# Shaping a nanobody interface against a LytTR-type domain

The target was an HTH LytTR-type domain-containing protein from Chitinophaga caeni, possibly represented here by a single domain, and the binder was a 120-residue nanobody.

Target sequence: MSSRISYFYRDGNNVFIRLITGDDYILNQSLDAIETRLDNRYFFRVTRYMIANHDAIIAYHPLKHGKLGLTLRPEYREPVYVSKPTARKFKQWFEV

Starting nanobody: DVQLVESGGGLVQAGGSLGLSCAASGTTSFLDDLGWYRQAPGKQREMVATSVEYIEPKYADSAKGRFTISRDNAKNTVYLQMNSLKPEDTAVYYCNYGNLLIPPGEGDYWGQGTQVTVSS

A model of the two together, with the target as the first chain:
């Protein structure tokens, strides 16, 4: 398979794998369970509902109140934010 | 590093069956993709079947209904059961390992191939 995983996300009661191609697959695992299995050099829990591949994050930009907005590949249907409490850890992880 | 060893190829008459196996050794990861590809003389390599951990198998149209991929995660082994074989299934069959969780160009390995010949 030539496609790579861009991010895992929750939508309603389901968790999905989104590939760089934009294809989705249902995964019958929780995000918490997935996070314990992933190599944290490559994946980061960016929000409660999303774990993103480093390579899927094109850019981040500062927002009000210490949040970070993410530009993802492929784009997600709504804006994705890293919360103020998480922002420092995210920057340290992303810039290594 | 992953090493792949295919076996089970051979000569079979049309309508017959063969089972292929591919044993993976070395470091594997969560959600790895073990799959079967084939290449007939003078043709491009094509996907036959893929198996990603926790996801339903995917098959090429030419294989659907006749071939079944399965895997034994304890042995890191993937199998391809091929039934109702046709002369056009004649090809070298390759096992492929893909690691979907790291940057492109890393963690992608191929076996040496095993010949399947279907005589009419």

The site comprised the target's N-terminal loop (M1 to I5), strand residues including F8, I17, L19, Y25 and F43, the helical R37, and loop residues such as L27, L38 and Y42. Numbering runs sequentially along each chain and follows no antibody scheme.

In each round, a script edited the best design so far, termed the parent sequence. All structures and changes in binding were computed, and none was confirmed by measurement.

## The CDR2 and CDR3 loops

Round 1 combined Y54S in CDR2 with L100I and E106M in CDR3. The original residues had no assignable contacts, because the starting nanobody could not be placed reliably on the target. With these edits, predicted binding weakened, and they were discarded. The variant's placement was also uncertain, leaving no structural explanation.

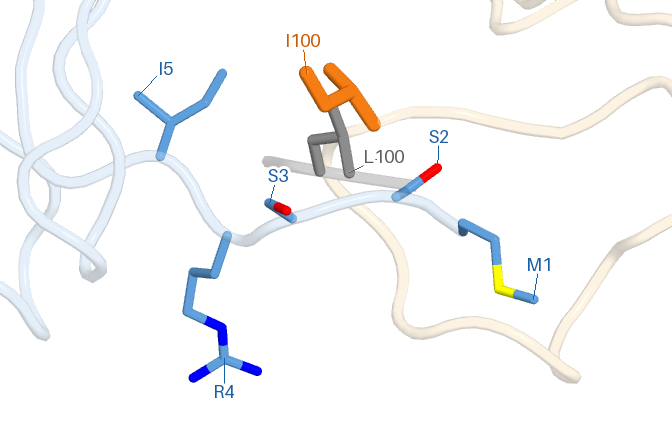
L100I near target residues M1 to I5, with the old side chain gray, the new one orange and the target's residues blue. These views use one predicted model apiece and draw its polar contacts as dashes; only those that persist from model to model count as bonds in the text.

Round 2 made the single CDR3 edit P104S, at a proline whose contacts were likewise unknown. Were the binder to take it on, the expected result would be little change in binding. The serine found no lasting partner on the target, which may explain the indifference, and the parent sequence was retained.

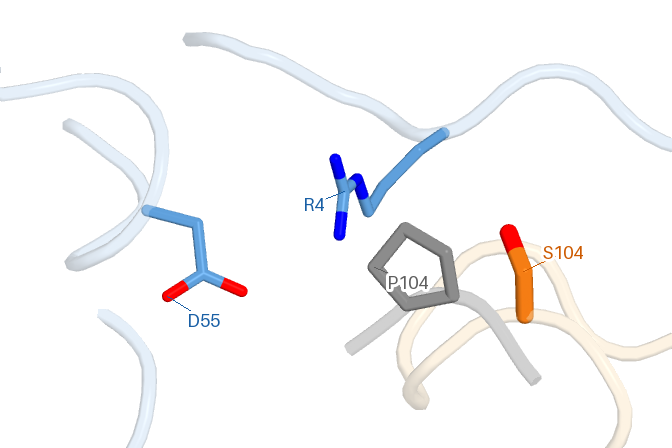
P104S with target residues R4 and D55.

Round 3 paired I55F in CDR2 with G98R in CDR3, again without known contacts for the old residues. The target was predicted to be held more tightly, and both edits were carried forward. The complex could now be modelled with confidence, with binder F55 lying against target I17, L19 and Y25, while R98 made no persistent contact. A broad aromatic ring plausibly suited this hydrophobic strand surface, but replacing a flexible glycine could also have shaped CDR3, so neither edit could be credited alone.

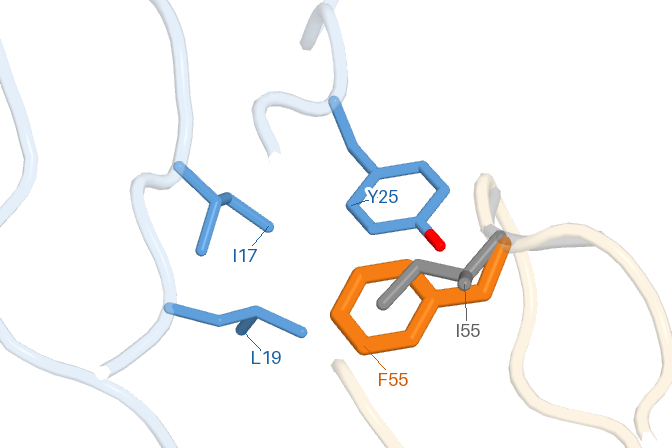
I55F with target I17, L19 and Y25, the old binder superimposed on the new pose.

## The strand surface and the region from R37 to F43

Round 4 introduced F30Y, Y54L and P103A, at binder residues that had rested on target R37, L27 and Y42, respectively. Swapped into the parent sequence, the edits severely impaired modelled binding and were dropped. No dependable binding geometry remained. The added hydroxyl at position 30, the lost aromatic ring at 54 or the loosened backbone at 103 could each have contributed.

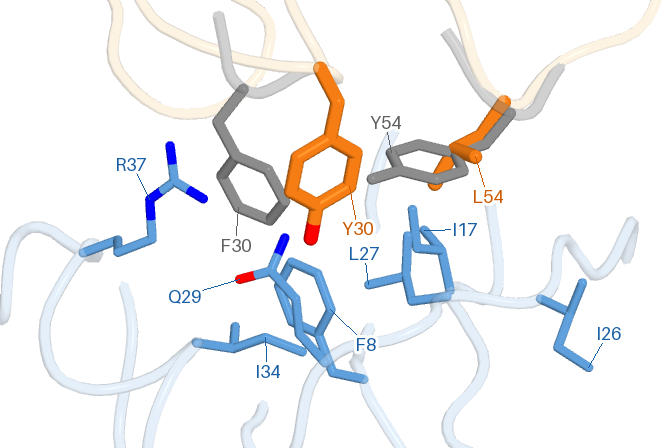
Y54L and F30Y overlaid on the earlier pose, with target residues including I17, L27 and R37.

In round 5, P103G and P104R replaced adjacent CDR3 prolines, of which only P103 had steadily touched the target, at Y42. The pair was a predicted loss for binding and was not kept. The variant could not be positioned reliably. Because proline restricts the backbone, removing both may have left the loop too mobile, besides taking a ring away from Y42.

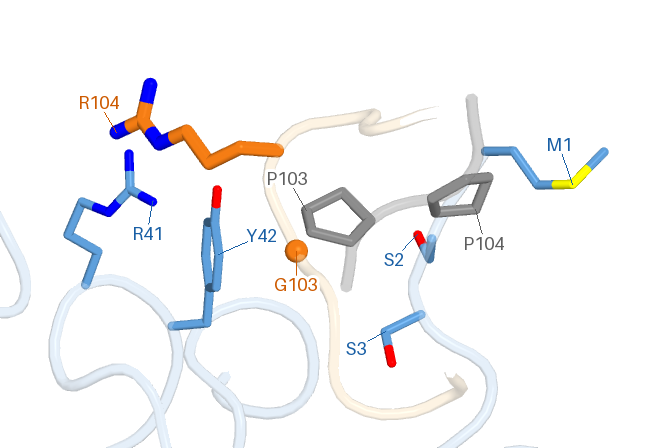
P104R and P103G overlaid on the earlier pose, with target M1 to S3, R41 and Y42.

Round 6 tested F30H, L31K and F55M. Binder F30 had contacted target R37, L31 had nestled against I5, F8 and I17, and F55 had covered I17, L19 and Y25. In computed binding, the variant fell far short of the parent sequence, which stayed in place. Its orientation was unresolved. Placing a charged lysine among nonpolar side chains was a likely penalty, although this could not be separated from the loss of both phenylalanines.

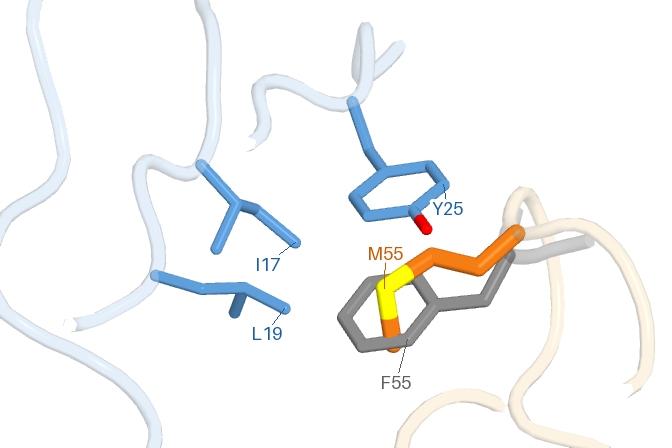
F55M overlaid on the earlier pose, with target I17, L19 and Y25.

Round 7 altered CDR3 through R98K, L101M and P103S. Binder R98 had lacked a stable partner, whereas L101 had met target F8, L38 and F43, and P103 had met Y42. With this set, predicted binding declined, and the edits were set aside. The new contacts were uncertain, but a flexible methionine and a small polar serine may have fitted these nonpolar surfaces less well.

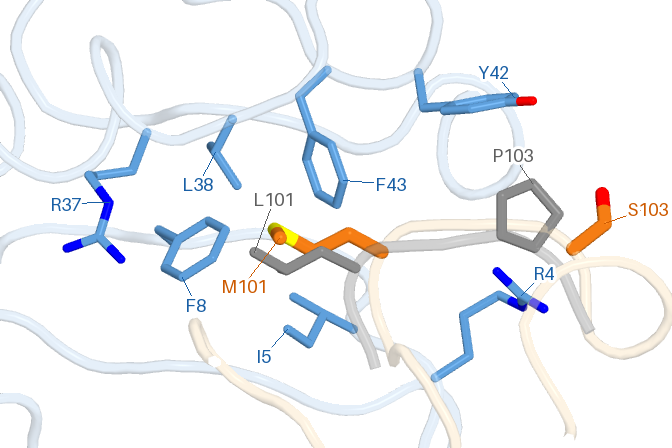
L101M and P103S with target residues including F8, L38, Y42 and F43.

Round 8 applied L31I alone, at the CDR1 leucine facing target I5, F8 and I17. The expected result was an improvement in binding, and the variant became the parent sequence. Isoleucine kept the same partners, and neighbouring binder F30 gained contact with target L38. Moving the side-chain branch closer to the backbone probably adjusted the seating of CDR1 while preserving its hydrophobic character.

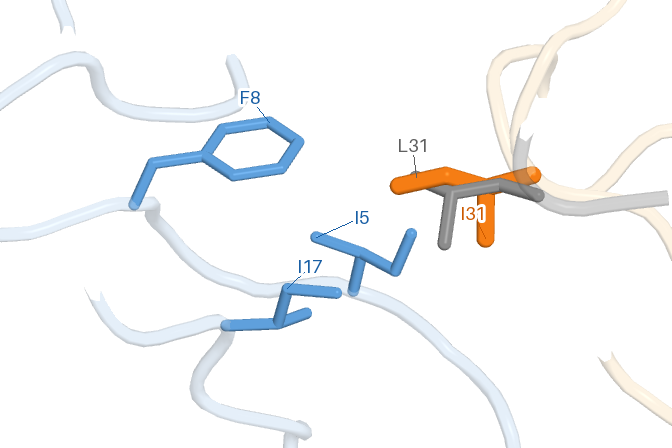
L31I with target I5, F8 and I17.

In round 9, E106W replaced a CDR3 glutamate that only grazed target Y42. Should this edit be adopted, the prediction indicated, the target would be held much more weakly, so it was rejected. No trustworthy arrangement of the complex emerged. The old contact was too faint to explain the loss, although the bulky indole may have crowded Y42 or distorted the loop.

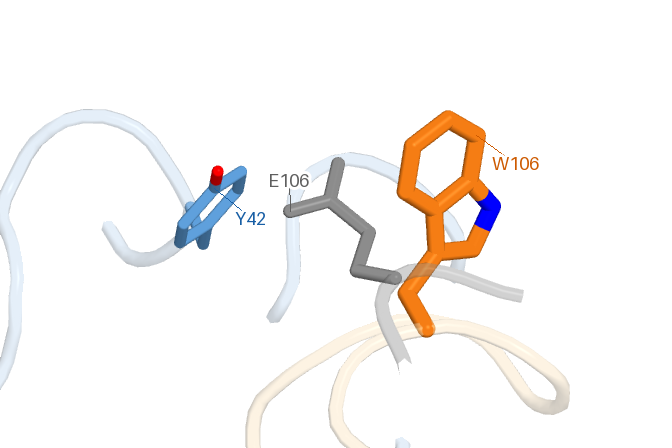
E106W overlaid on the earlier pose, with target Y42.

Round 10 joined L100Y and L101I. Binder L100 had lain against target S3, and L101 against L38 and F43. Introduced into the parent sequence, the pair sharply reduced predicted binding and was abandoned. The variant had no well-defined placement. Tyrosine may have been too large beside the target's N-terminal loop, or isoleucine's branching may have fitted poorly at position 101.

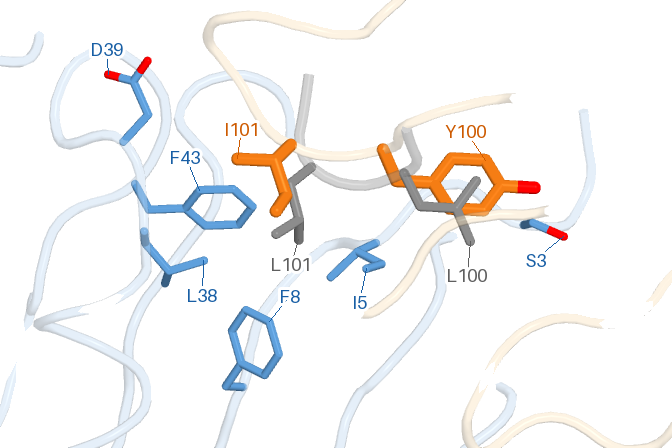
L101I and L100Y overlaid on the earlier pose, with target residues including S3, L38 and F43.

Round 11 shortened a CDR3 side chain resting on target Y42 through I102V. The edit was essentially neutral for modelled binding, and the parent sequence was unchanged. Valine still reached Y42, suggesting that the extra carbon was dispensable. Elsewhere, binder K58 lost a hydrogen bond to target S2 at no evident net cost.

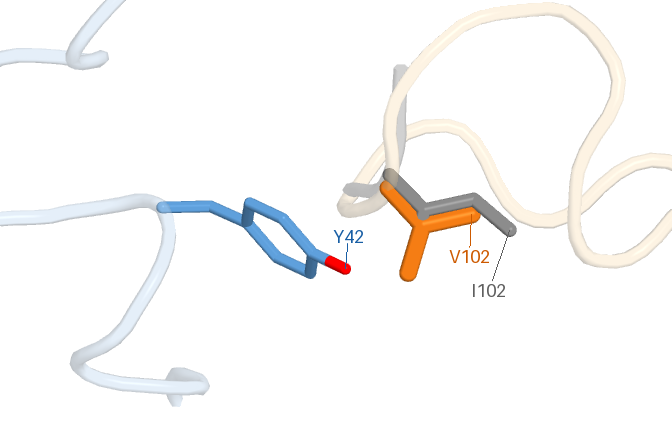
I102V with target Y42.

Round 12 repeated I102V at the Y42 contact and added D32N, at a CDR1 aspartate with no regular target partner. This variant's predicted binding outperformed that of the parent sequence, and both edits were kept. V102 stayed on Y42, and N32 remained unengaged. Binder F55 gained target S3, while I31 lost I17 and K58 lost its hydrogen bond to S2. Since I102V alone had been neutral, the benefit appeared to require D32N, by itself or with the valine. Removing the charge may have acted indirectly, but the contacts did not show how.

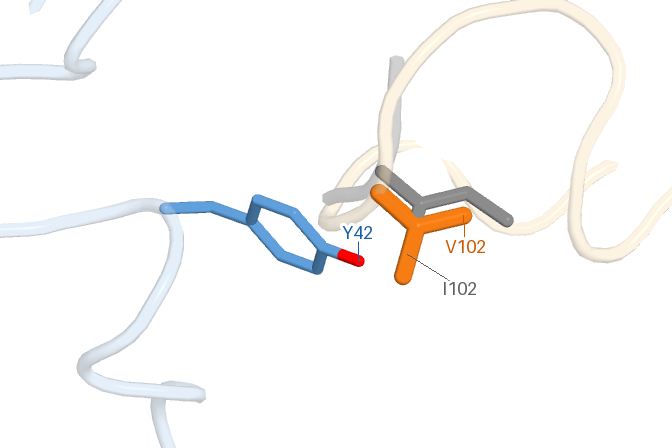
I102V, one of the paired edits, beside target Y42.

## The N-terminal loop and the surface around Y25

Round 13 brought in D33E, V52S and D108N, one in each CDR, at positions without consistent target contacts. With these edits, computed binding improved, and all three entered the parent sequence. Binder E33 and K58 each gained a hydrogen bond to target S3, while S52 and N108 formed no lasting contacts. Glutamate's extra methylene plausibly brought its carboxylate within reach of the serine, though indirect effects of the other edits could not be excluded.

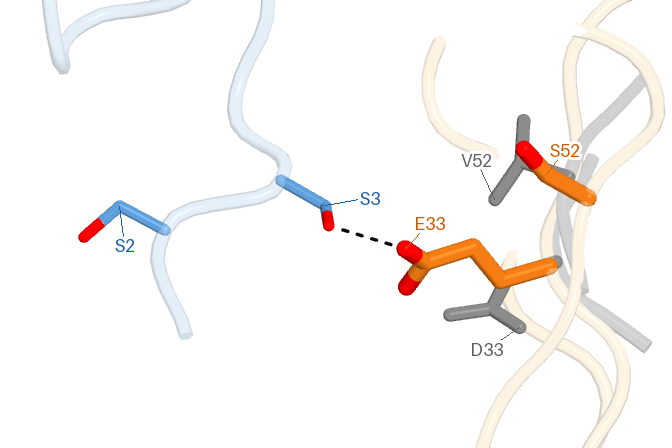
D33E and V52S with target S2 and S3.

Round 14 made E56P, at a CDR2 glutamate that had only brushed target Y25. The predicted result was stronger binding, and the edit was retained. Proline settled against Y25, and binder I31 regained target I17. Proline rings often stack well on aromatic side chains, and the stiffer backbone may also have steadied the adjacent binder residues Y54 and F55.

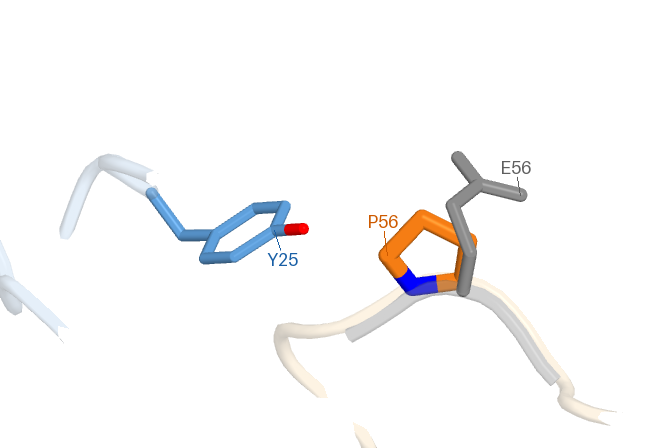
E56P with target Y25.

Round 15 combined P57T in CDR2 with G105S in CDR3, where neither old residue had steadily engaged the target. The target was expected to be held about equally tightly, and the edits were not taken up. The new residues were similarly uninvolved, suggesting that these positions could accommodate small polar side chains.

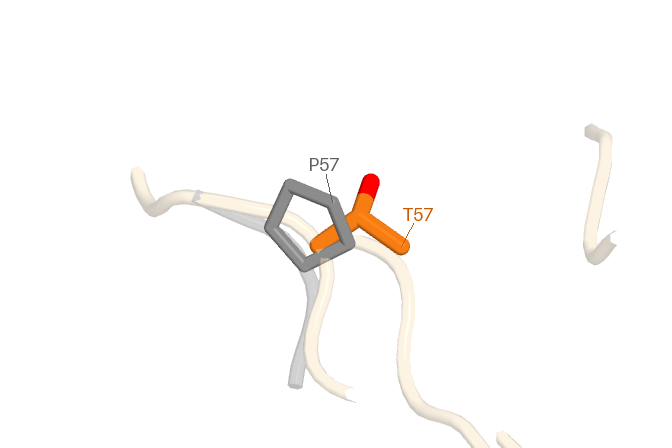
P57T, with no target residue near enough to be drawn.

Round 16 introduced E33N, F55N and V102M. Binder E33 had hydrogen-bonded to target S3, F55 had spanned S3, I17, L19 and Y25, and V102 had touched Y42. Swapped into the parent sequence, the set greatly impaired predicted binding and was discarded. The complex could no longer be modelled reliably. A small polar amide was probably a poor substitute for phenylalanine on the hydrophobic strands, although a shorter reach at 33 and a longer chain at 102 may also have mattered.

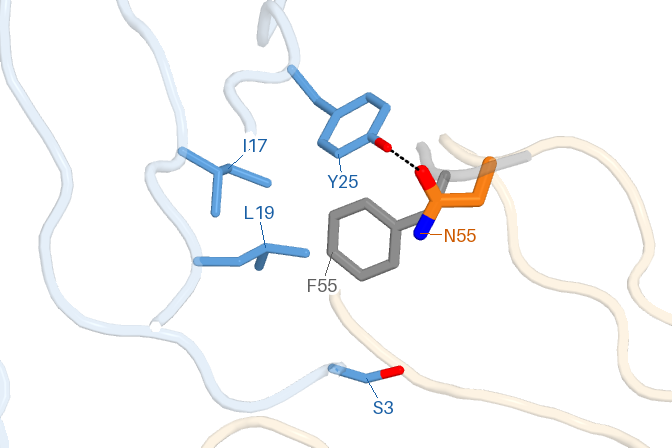
F55N with target S3, I17, L19 and Y25.

Round 17 tested L34M, K58E and G105S. Of the old residues, only K58 had durable contacts, hydrogen-bonding to target S3 and the backbone of M1. The combination was roughly binding-neutral in the prediction, so the parent sequence stood. E58 leaned on M1 without those hydrogen bonds, and M34 and S105 found no steady partners. Tolerance of a charge reversal suggested that the lysine's bonds to this possibly mobile terminus were replaceable.

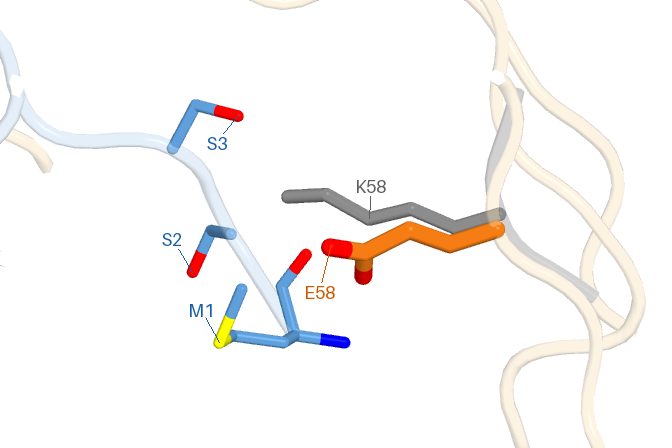
K58E with target M1, S2 and S3.

Round 18 comprised Y54T, L100I and P104R. Binder Y54 had lain across target I17 and L27, L100 against S3 and I5, and P104 against R4. The variant's modelled binding underperformed that of the parent sequence by a wide margin, and it was rejected. T54 merely skimmed I17, Y25 and L27, I100 kept only I5, and R104 had no stable contact, while binder I31 shifted from target I5 to L27. Thinner packing at several points probably accounted for the loss, perhaps compounded by repulsion between the new arginine and target R4.

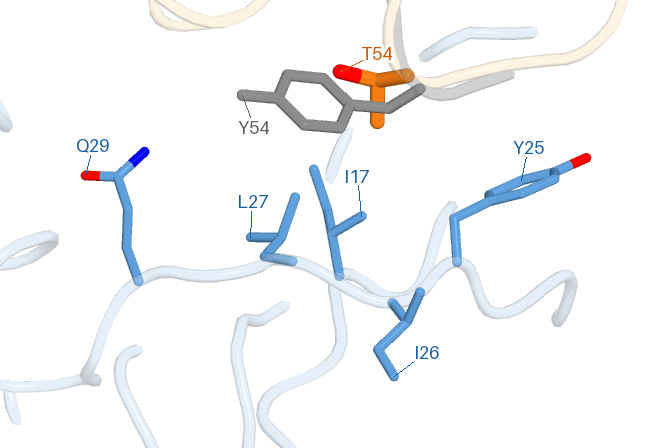
Y54T with target I17, Y25, I26, L27 and Q29.

## The assembled interface

The best design was the parent sequence established in round 14, carrying L31I, D32N, D33E, V52S, I55F, E56P, G98R, I102V and D108N. It was predicted to bind far better than the starting nanobody, through a confidently modelled interface.

Final nanobody: DVQLVESGGGLVQAGGSLGLSCAASGTTSFINELGWYRQAPGKQREMVATSSEYFPPKYADSAKGRFTISRDNAKNTVYLQMNSLKPEDTAVYYCNYRNLLVPPGEGNYWGQGTQVTVSS

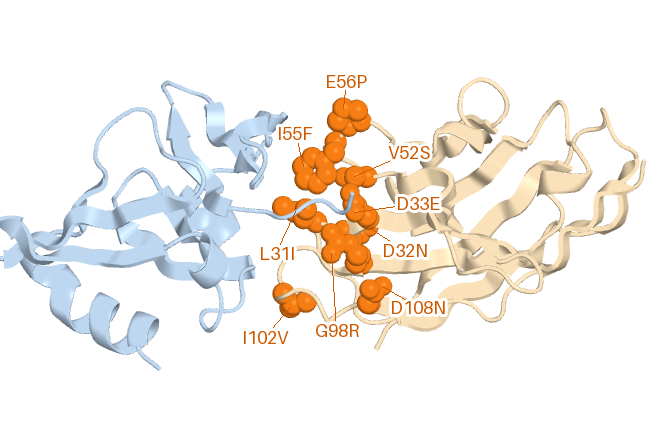
The whole final complex, with the target pale blue, the binder pale orange and side chains that differ from the start shown as orange spheres.

The predictions favored a closely fitted hydrophobic surface built from all three CDRs. In CDR2, this meant aromatic residues at 54 and 55 over target I17, L19, Y25 and L27, followed by proline at 56 against Y25. In CDR1, isoleucine was preferred to leucine at 31 against target I5, F8 and I17, with F30 beside it on R37 and L38. CDR3 supplied L100 for target S3 and I5, L101 for L38 and F43, a compact aliphatic residue at 102 and P103 for Y42, and P104 for R4. Among these preferences, only I31 and P56 were isolated as gains by single edits.

Polar residues completed the modelled interface. Binder E33 hydrogen-bonded to target S3, E106 to Y42, and the apparently replaceable K58 to M1 and S3, while R98 rested against S2. Neutral asparagine was favored at 32 despite lacking a steady contact.

The predictions disfavored tryptophan at 106, along with combinations that put a charge at 31, removed the aromatic rings at 54 or 55, reshaped the leucines at 100 and 101, or replaced P103. On balance, they favored preserving the shape and stiffness of the nonpolar contacts and refining the residues around them.